Substitutions in a minibinder against a Pediococcus head-tail connector protein

Our target is a head-tail connector protein from Pediococcus, or possibly one domain of it: MKNIPDDIYKAMNEMLHDSVRIPIGVDDGLLNQYLKASSSYVLTYTGTADTVINDDRFIFLCVELASFLYENRTTQVKDIPAPLKMVMDQLALNGFNSVKQEV

We start from this 86-residue minibinder: SPPLTLPQMVLKAAELSYRALEAYREGDLEALEEILEEAEELAEEFEEVLENEPGYSKPYADLAENFISGAIKEVRRYIKRVEEAQ

Every structure here, and every gain, loss or lack of change, is a computed estimate rather than a measurement.

The starting design is our first reference, the best design so far, and against it we try p.Phe67Leu + p.Glu74Lys + p.Tyr78Leu, all in the binder's third helix. Phe67 rests against target Asp56 and Arg57, while the other two have no steady partner. The combination is computed to be neutral, so the reference stays. Leu67 keeps both contacts and adds target Phe60, suggesting that this position can do without an aromatic ring.

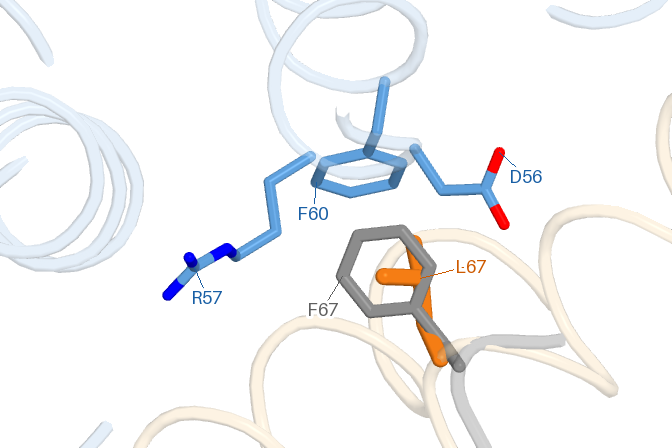
Here is p.Phe67Leu, old side chain in gray and new in orange, with target Asp56, Arg57 and Phe60 in blue. Each close-up shows one of several predicted models, with close polar atoms joined by dashes; some don't hold up in repeat predictions, and the text doesn't count them.

Next comes p.Pro7Glu + p.Glu53Asn + p.Tyr56Lys. Pro7, in the binder's first helix, lies against target Glu64. In the binder's loop, Glu53 has no lasting contact and Tyr56 grazes target Asp18. This trial is computed to be strongly unfavorable, and the binder can no longer be placed reliably. A glutamate beside target Glu64 could be repelled, though the loop substitutions may also contribute.

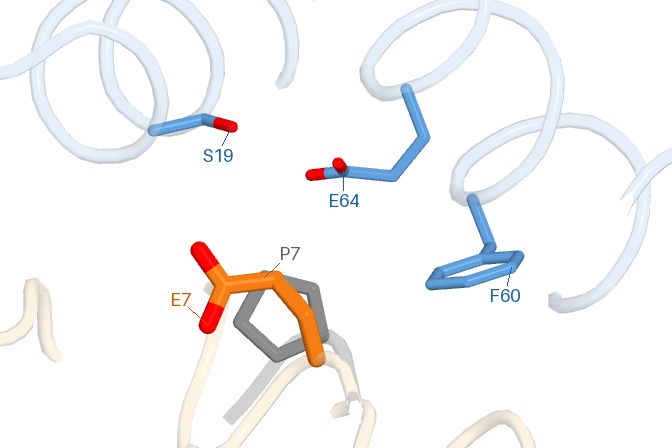
We see p.Pro7Glu with target Ser19, Phe60 and Glu64.

Now take p.Tyr60Val + p.Phe67Asp, in the third helix. Binder Tyr60 touches target Met15 and Phe60 and hydrogen-bonds to target Glu64, while Phe67 meets target Asp56 and Arg57. The pair is computed to be very unfavorable, leaving no dependable binding mode. Valine cannot supply tyrosine's reach or hydroxyl, and aspartate would bring negative charge toward target Asp56. Either might be responsible.

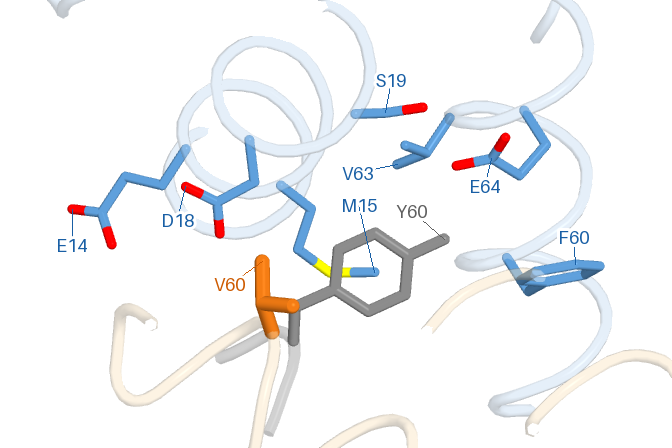
An overlay shows p.Tyr60Val among target Met15, Phe60 and Glu64.

In p.Val10Glu + p.Leu11Val + p.Ala14Ser + p.Phe67Ala, three substitutions fall in the first helix. Val10 and Leu11 contact target Phe60, Leu11 also meets target Pro83, and Ala14's backbone hydrogen-bonds to target Gln90. Phe67 adjoins target Asp56 and Arg57. The effect is computed to be strongly unfavorable, and the complex becomes uncertain. Shrinking or charging so many nonpolar side chains probably strips away the hydrophobic cover around target Phe60.

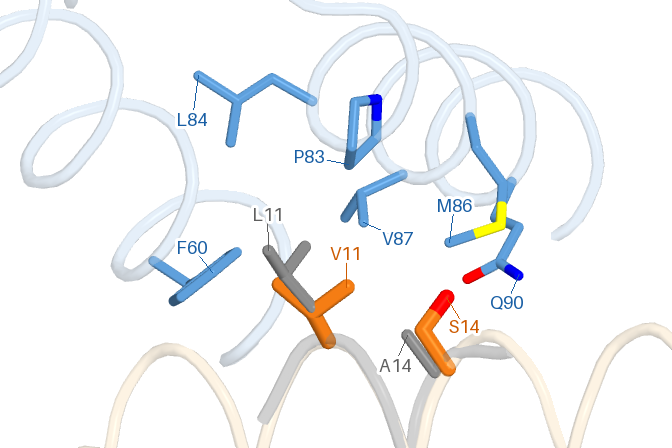
This overlay places p.Leu11Val + p.Ala14Ser by target Phe60, Pro83 and Gln90.

Consider p.Asn66Ser + p.Phe67Leu. These third-helix neighbors both address target Asp56, Asn66 by a hydrogen bond and Phe67 by packing that extends to target Arg57. Computed against the reference, they make no appreciable difference and are not kept. Ser66 preserves the hydrogen bond and Leu67 again reaches target Phe60, so each seems an adequate stand-in.

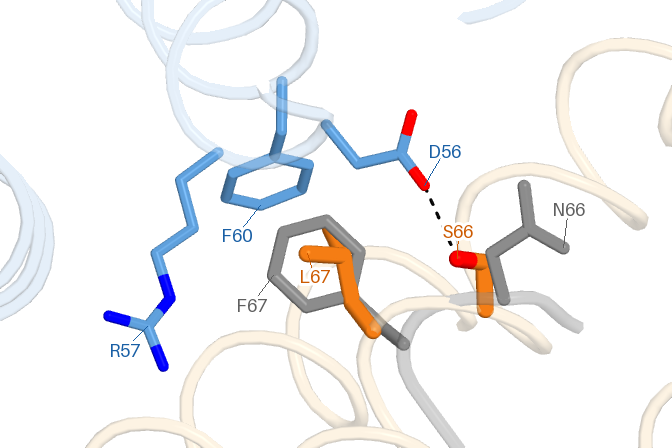
Target Asp56, Arg57 and Phe60 accompany p.Asn66Ser + p.Phe67Leu.

We turn to p.Pro7Asp + p.Ala14Phe + p.Pro59Asn + p.Phe67Leu. Pro59, in the third helix, touches target Ala11, Glu14 and Met15. Pro7 meets target Glu64, Ala14 target Gln90, and Phe67 target Asp56 and Arg57. This set is computed to be unfavorable. Phe14 finds target Arg57, Phe60 and Val87, but its backbone hydrogen bond is gone. Asn59 retains only target Met15, and Asp7 sits near the like charge of target Glu64. Those costs plausibly outweigh the added packing.

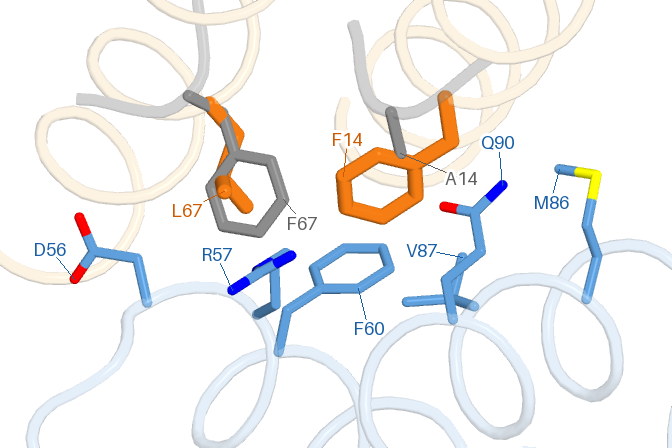
Here p.Ala14Phe + p.Phe67Leu appears with target Asp56, Arg57, Phe60, Val87 and Gln90.

A related trial is p.Pro7Glu + p.Pro59Asp + p.Phe67Leu, replacing the binder's partners for target Glu64, the patch around Met15, and Asp56 and Arg57, respectively. It is computed to be highly unfavorable, with no trustworthy placement. Leu67 has been tolerated before, so suspicion falls on the new carboxylates, which would approach target Glu64 and Glu14.

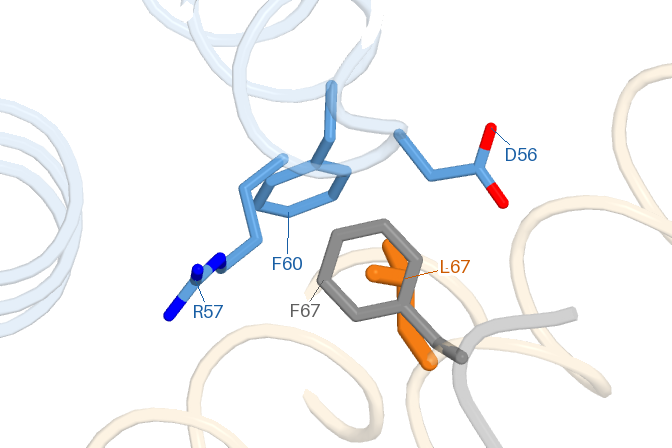
The view shows p.Phe67Leu beside target Asp56, Arg57 and Phe60.

Now we have p.Tyr18Asn + p.Glu53Asp + p.Gly70Asp + p.Lys80Arg. Tyr18, in the first helix, just brushes target Gln90. Loop residue Glu53 and third-helix residues Gly70 and Lys80 make no regular contact. The combination is computed to be favorable, and all four substitutions enter the reference. Asp53 forms a salt bridge with target Arg21, and binder Tyr56 now lies against that arginine and hydrogen-bonds to it. Asn18 only skims target Met86 and Gln90, while Asp70 and Arg80 stay unengaged. The shorter acid may help anchor the loop, although no substitution is tested alone.

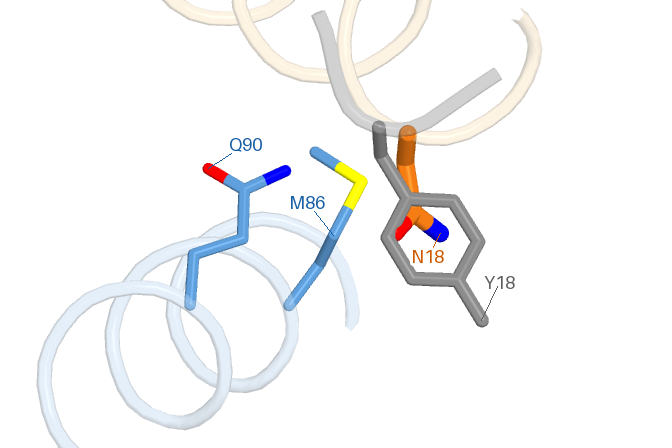
We see p.Tyr18Asn near target Met86 and Gln90.

On this new reference we try p.Pro7Leu + p.Tyr24Met + p.Ser57Lys + p.Pro59Leu. Loop residue Ser57 hydrogen-bonds to target Asp18 through both backbone and side chain. Pro7 touches target Glu64, Pro59 touches target Ala11 and Met15, and first-helix Tyr24 has no steady partner. The outcome is computed to be strongly unfavorable, and no clear docking emerges. Lysine complements aspartate in charge, but probably cannot reproduce serine's short-range geometry. Losing both prolines may matter too.

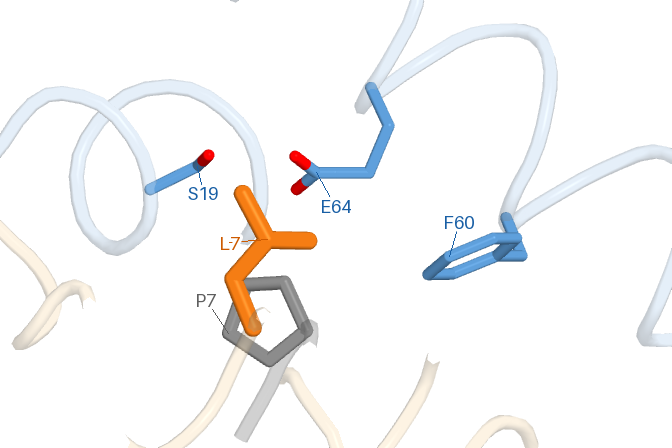
An overlay shows p.Pro7Leu with target Ser19, Phe60 and Glu64.

With p.Asn18Asp + p.Tyr56Met + p.Arg77Glu, we alter Asn18's light touch on target Met86 and Gln90, Tyr56's hold on target Arg21, and third-helix Arg77's contact with target Val103. These are computed to be very unfavorable together. The binder's position becomes uncertain, so there are no contacts to identify a cause. Methionine lacks tyrosine's hydroxyl, and the added negative charge may suit this acidic target poorly, but both ideas are tentative.

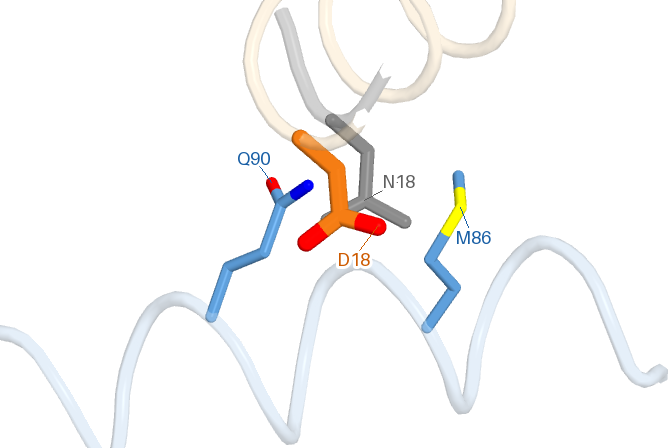
Target Met86 and Gln90 are drawn around p.Asn18Asp.

Next is p.Pro59Ile + p.Arg81Phe, at opposite ends of the third helix. Pro59 rests on target Ala11 and Met15, and Arg81 hydrogen-bonds to the backbone of target Glu102. The pair is computed to be unfavorable. Ile59 keeps proline's partners, whereas Phe81 has no stable contact. The lost hydrogen bond, which a phenyl ring cannot provide, is a plausible explanation.

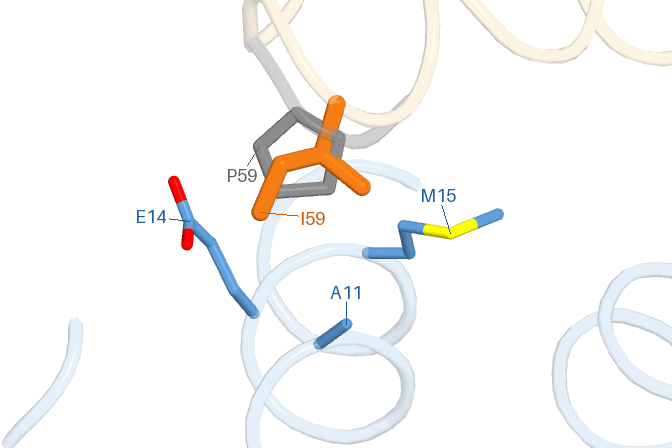
Here is p.Pro59Ile with target Ala11, Glu14 and Met15.

Then comes p.Val10Asp + p.Leu11Ile + p.Pro59Trp + p.Phe67His. In the reference, binder Val10, Leu11 and Phe67 converge on target Phe60, while Pro59 meets target Ala11 and Met15. The change is computed to be strongly unfavorable. The binder adopts a different pose, with Trp59 against target Tyr45, Ile80, Lys85 and Met88, Ile11 on target Tyr34, and His67 on target Ala37. A charge in the nonpolar cluster, together with a bulky tryptophan, may disrupt the original fit.

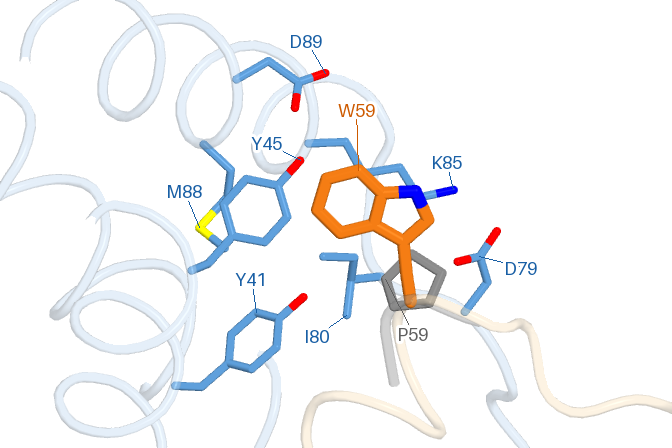
This overlay shows p.Pro59Trp with target Tyr45, Ile80, Lys85 and Met88.

Now consider p.Phe67Leu + p.Arg77Glu. Phe67 contacts target Asp56, Arg57 and Phe60, and Arg77 contacts target Val103. This trial is computed to be favorable, and we carry both substitutions forward. Leu67 keeps the same partners, and Glu77 has no steady one. Binder Pro7 gains target Phe60, while binder Tyr60 loses it and Pro59 loosens its packing. These contacts do not readily explain the gain. Since Leu67 appeared in neutral trials earlier, Glu77 or the changed background may matter.

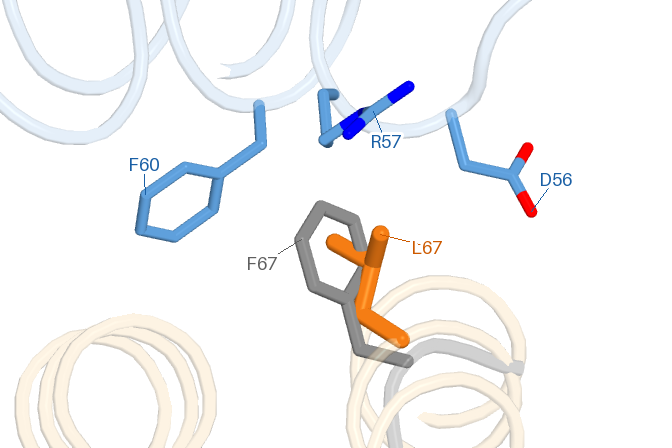
We again see p.Phe67Leu with target Asp56, Arg57 and Phe60.

In p.Tyr60Ser + p.Asn66Lys, both original residues make hydrogen bonds, Tyr60 to target Glu64 and Asn66 to target Asp56. Tyr60 also leans on target Met15. The result is computed to be unfavorable. Lys66 gains a salt bridge to target Asp56 and Ser60 bonds to target Asp18, but the tyrosine's contacts disappear, and binder Tyr56 releases target Arg21. The new polar links apparently cannot replace a large ring that both packs and reaches a distant acid.

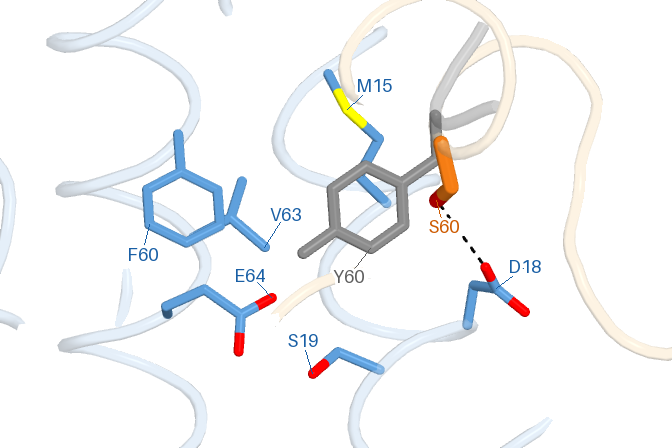
Target Met15, Asp18 and Glu64 surround p.Tyr60Ser.

We move to p.Ser17Glu + p.Pro59Ile. First-helix Ser17 grazes target Gln90, and Pro59 now only brushes target Met15. The computed effect is neutral, and the reference stands. Ile59 settles against target Met15, while Glu17 makes glancing contact with target Arg57, Gln90 and Phe96. Isoleucine thus seems tolerable at binder position 59, which supports blaming p.Arg81Phe for the earlier loss, although the background differs.

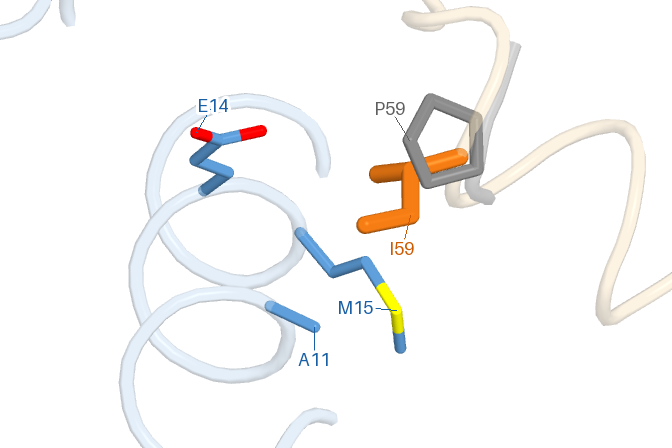
The close-up shows p.Pro59Ile by target Ala11, Glu14 and Met15.

Take p.Leu11Lys + p.Asn18Tyr + p.Tyr56Asn + p.Arg81Lys. Leu11 sits against target Phe60 and Pro83, Asn18 against target Met86, and Tyr56 against target Arg21, while Arg81 skims target Gln101. This set is computed to be highly unfavorable, without a convincing bound arrangement. Burying a lysine in leucine's nonpolar niche is a likely cost, perhaps compounded by weaker loop contacts.

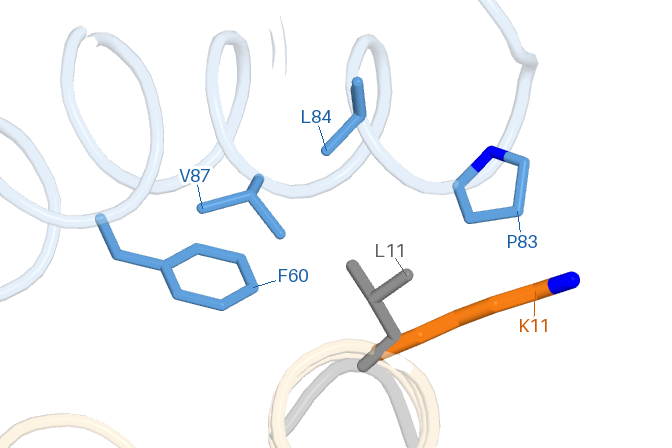
An overlay places p.Leu11Lys among target Phe60, Pro83, Leu84 and Val87.

Next we try p.Met9Leu + p.Ala64His + p.Ala71Val. Met9 lies in the first helix and both alanines in the third, and none touches the target consistently. The trio is computed to be favorable and joins the reference. His64 now meets target Phe60, and binder Tyr60 adds target Asp18 and Ser19, though Ser57's backbone bond to target Asp18 and Asn66's bond to target Asp56 are lost. Histidine's ring may fill space that alanine left open. Leu9 and Val71 remain off the interface but might help the binder's own packing, so we cannot assign the credit.

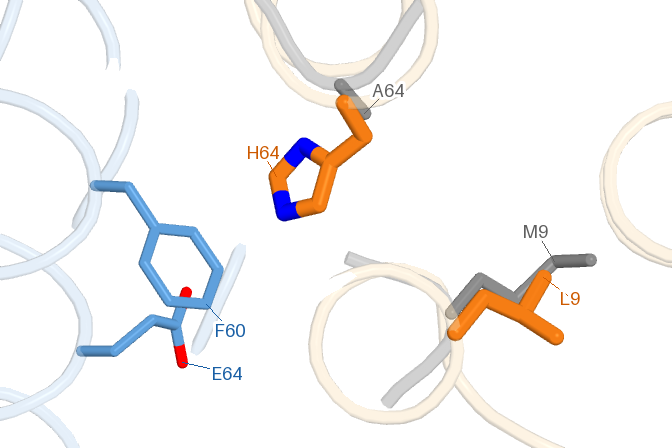
Here p.Met9Leu + p.Ala64His is drawn with target Phe60 and Glu64.

Now take p.Leu29Glu + p.Tyr56Met + p.Tyr78Val. Leu29, in the second helix, has no steady partner, Tyr56 engages target Arg21, and Tyr78 rests on target Val99. The trial is computed to be neutral and is not adopted. Met56 only grazes target Arg21, Val78 only grazes target Val103, and Glu29 stays unengaged. A new salt bridge from binder Arg25 to target Glu102 may compensate. Methionine can evidently be tolerated at position 56, which makes Asp18 a likelier suspect in the earlier p.Asn18Asp + p.Tyr56Met + p.Arg77Glu binder.

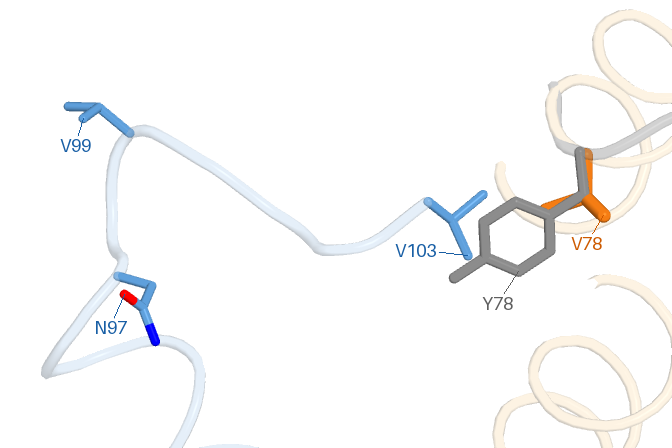
We see p.Tyr78Val with target Asn97, Val99 and Val103.

The best design overall therefore carries p.Met9Leu + p.Tyr18Asn + p.Glu53Asp + p.Ala64His + p.Phe67Leu + p.Gly70Asp + p.Ala71Val + p.Arg77Glu + p.Lys80Arg. It is computed to be far more favorable than the start, and its interface is predicted with confidence.

Its sequence is: SPPLTLPQLVLKAAELSNRALEAYREGDLEALEEILEEAEELAEEFEEVLENDPGYSKPYADLHENLISDVIKEVREYIRRVEEAQ

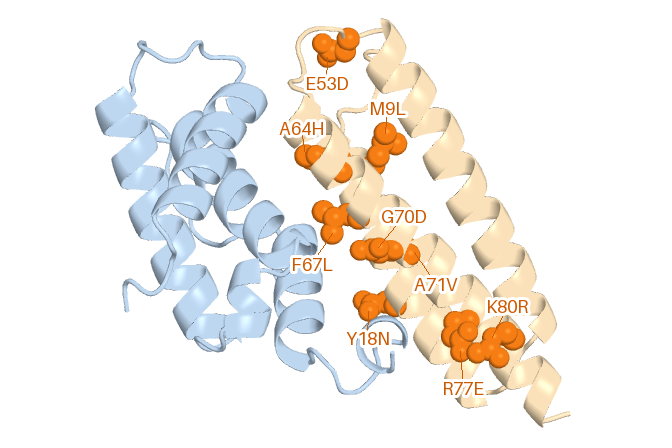
The whole complex has the target in pale blue and the binder in pale orange, with side chains that differ from the start as orange spheres.

What, then, does this target want? The predictions favor a largely nonpolar enclosure for target Phe60, built from binder Pro7, Val10, Leu11, Leu63 and Leu67 and joined by the ring of His64. Beside it, they favor a tyrosine at binder position 60, long enough to cover target Met15 and hydrogen-bond to target Glu64.

Around that center, they favor well-placed polar groups. In the binder's loop, Asp53 pairs with target Arg21, assisted by an apparently replaceable Tyr56, and a small Ser57 bonds to target Asp18. In the first helix, Asn18 and the backbone of Ala14 bond to target Gln90. Binder Asp70 ends up bridging to target Lys100, though it also lies near the like charge of target Asp56.

The predictions disfavor designs with charges at binder positions 10, 11 or 67, acids at 7, 18 or 59, a lysine at 57, or a small side chain at 60. Because these substitutions always came in groups, each preference remains an inference. Taken together, they favor keeping the hydrophobic center intact and refining its edges.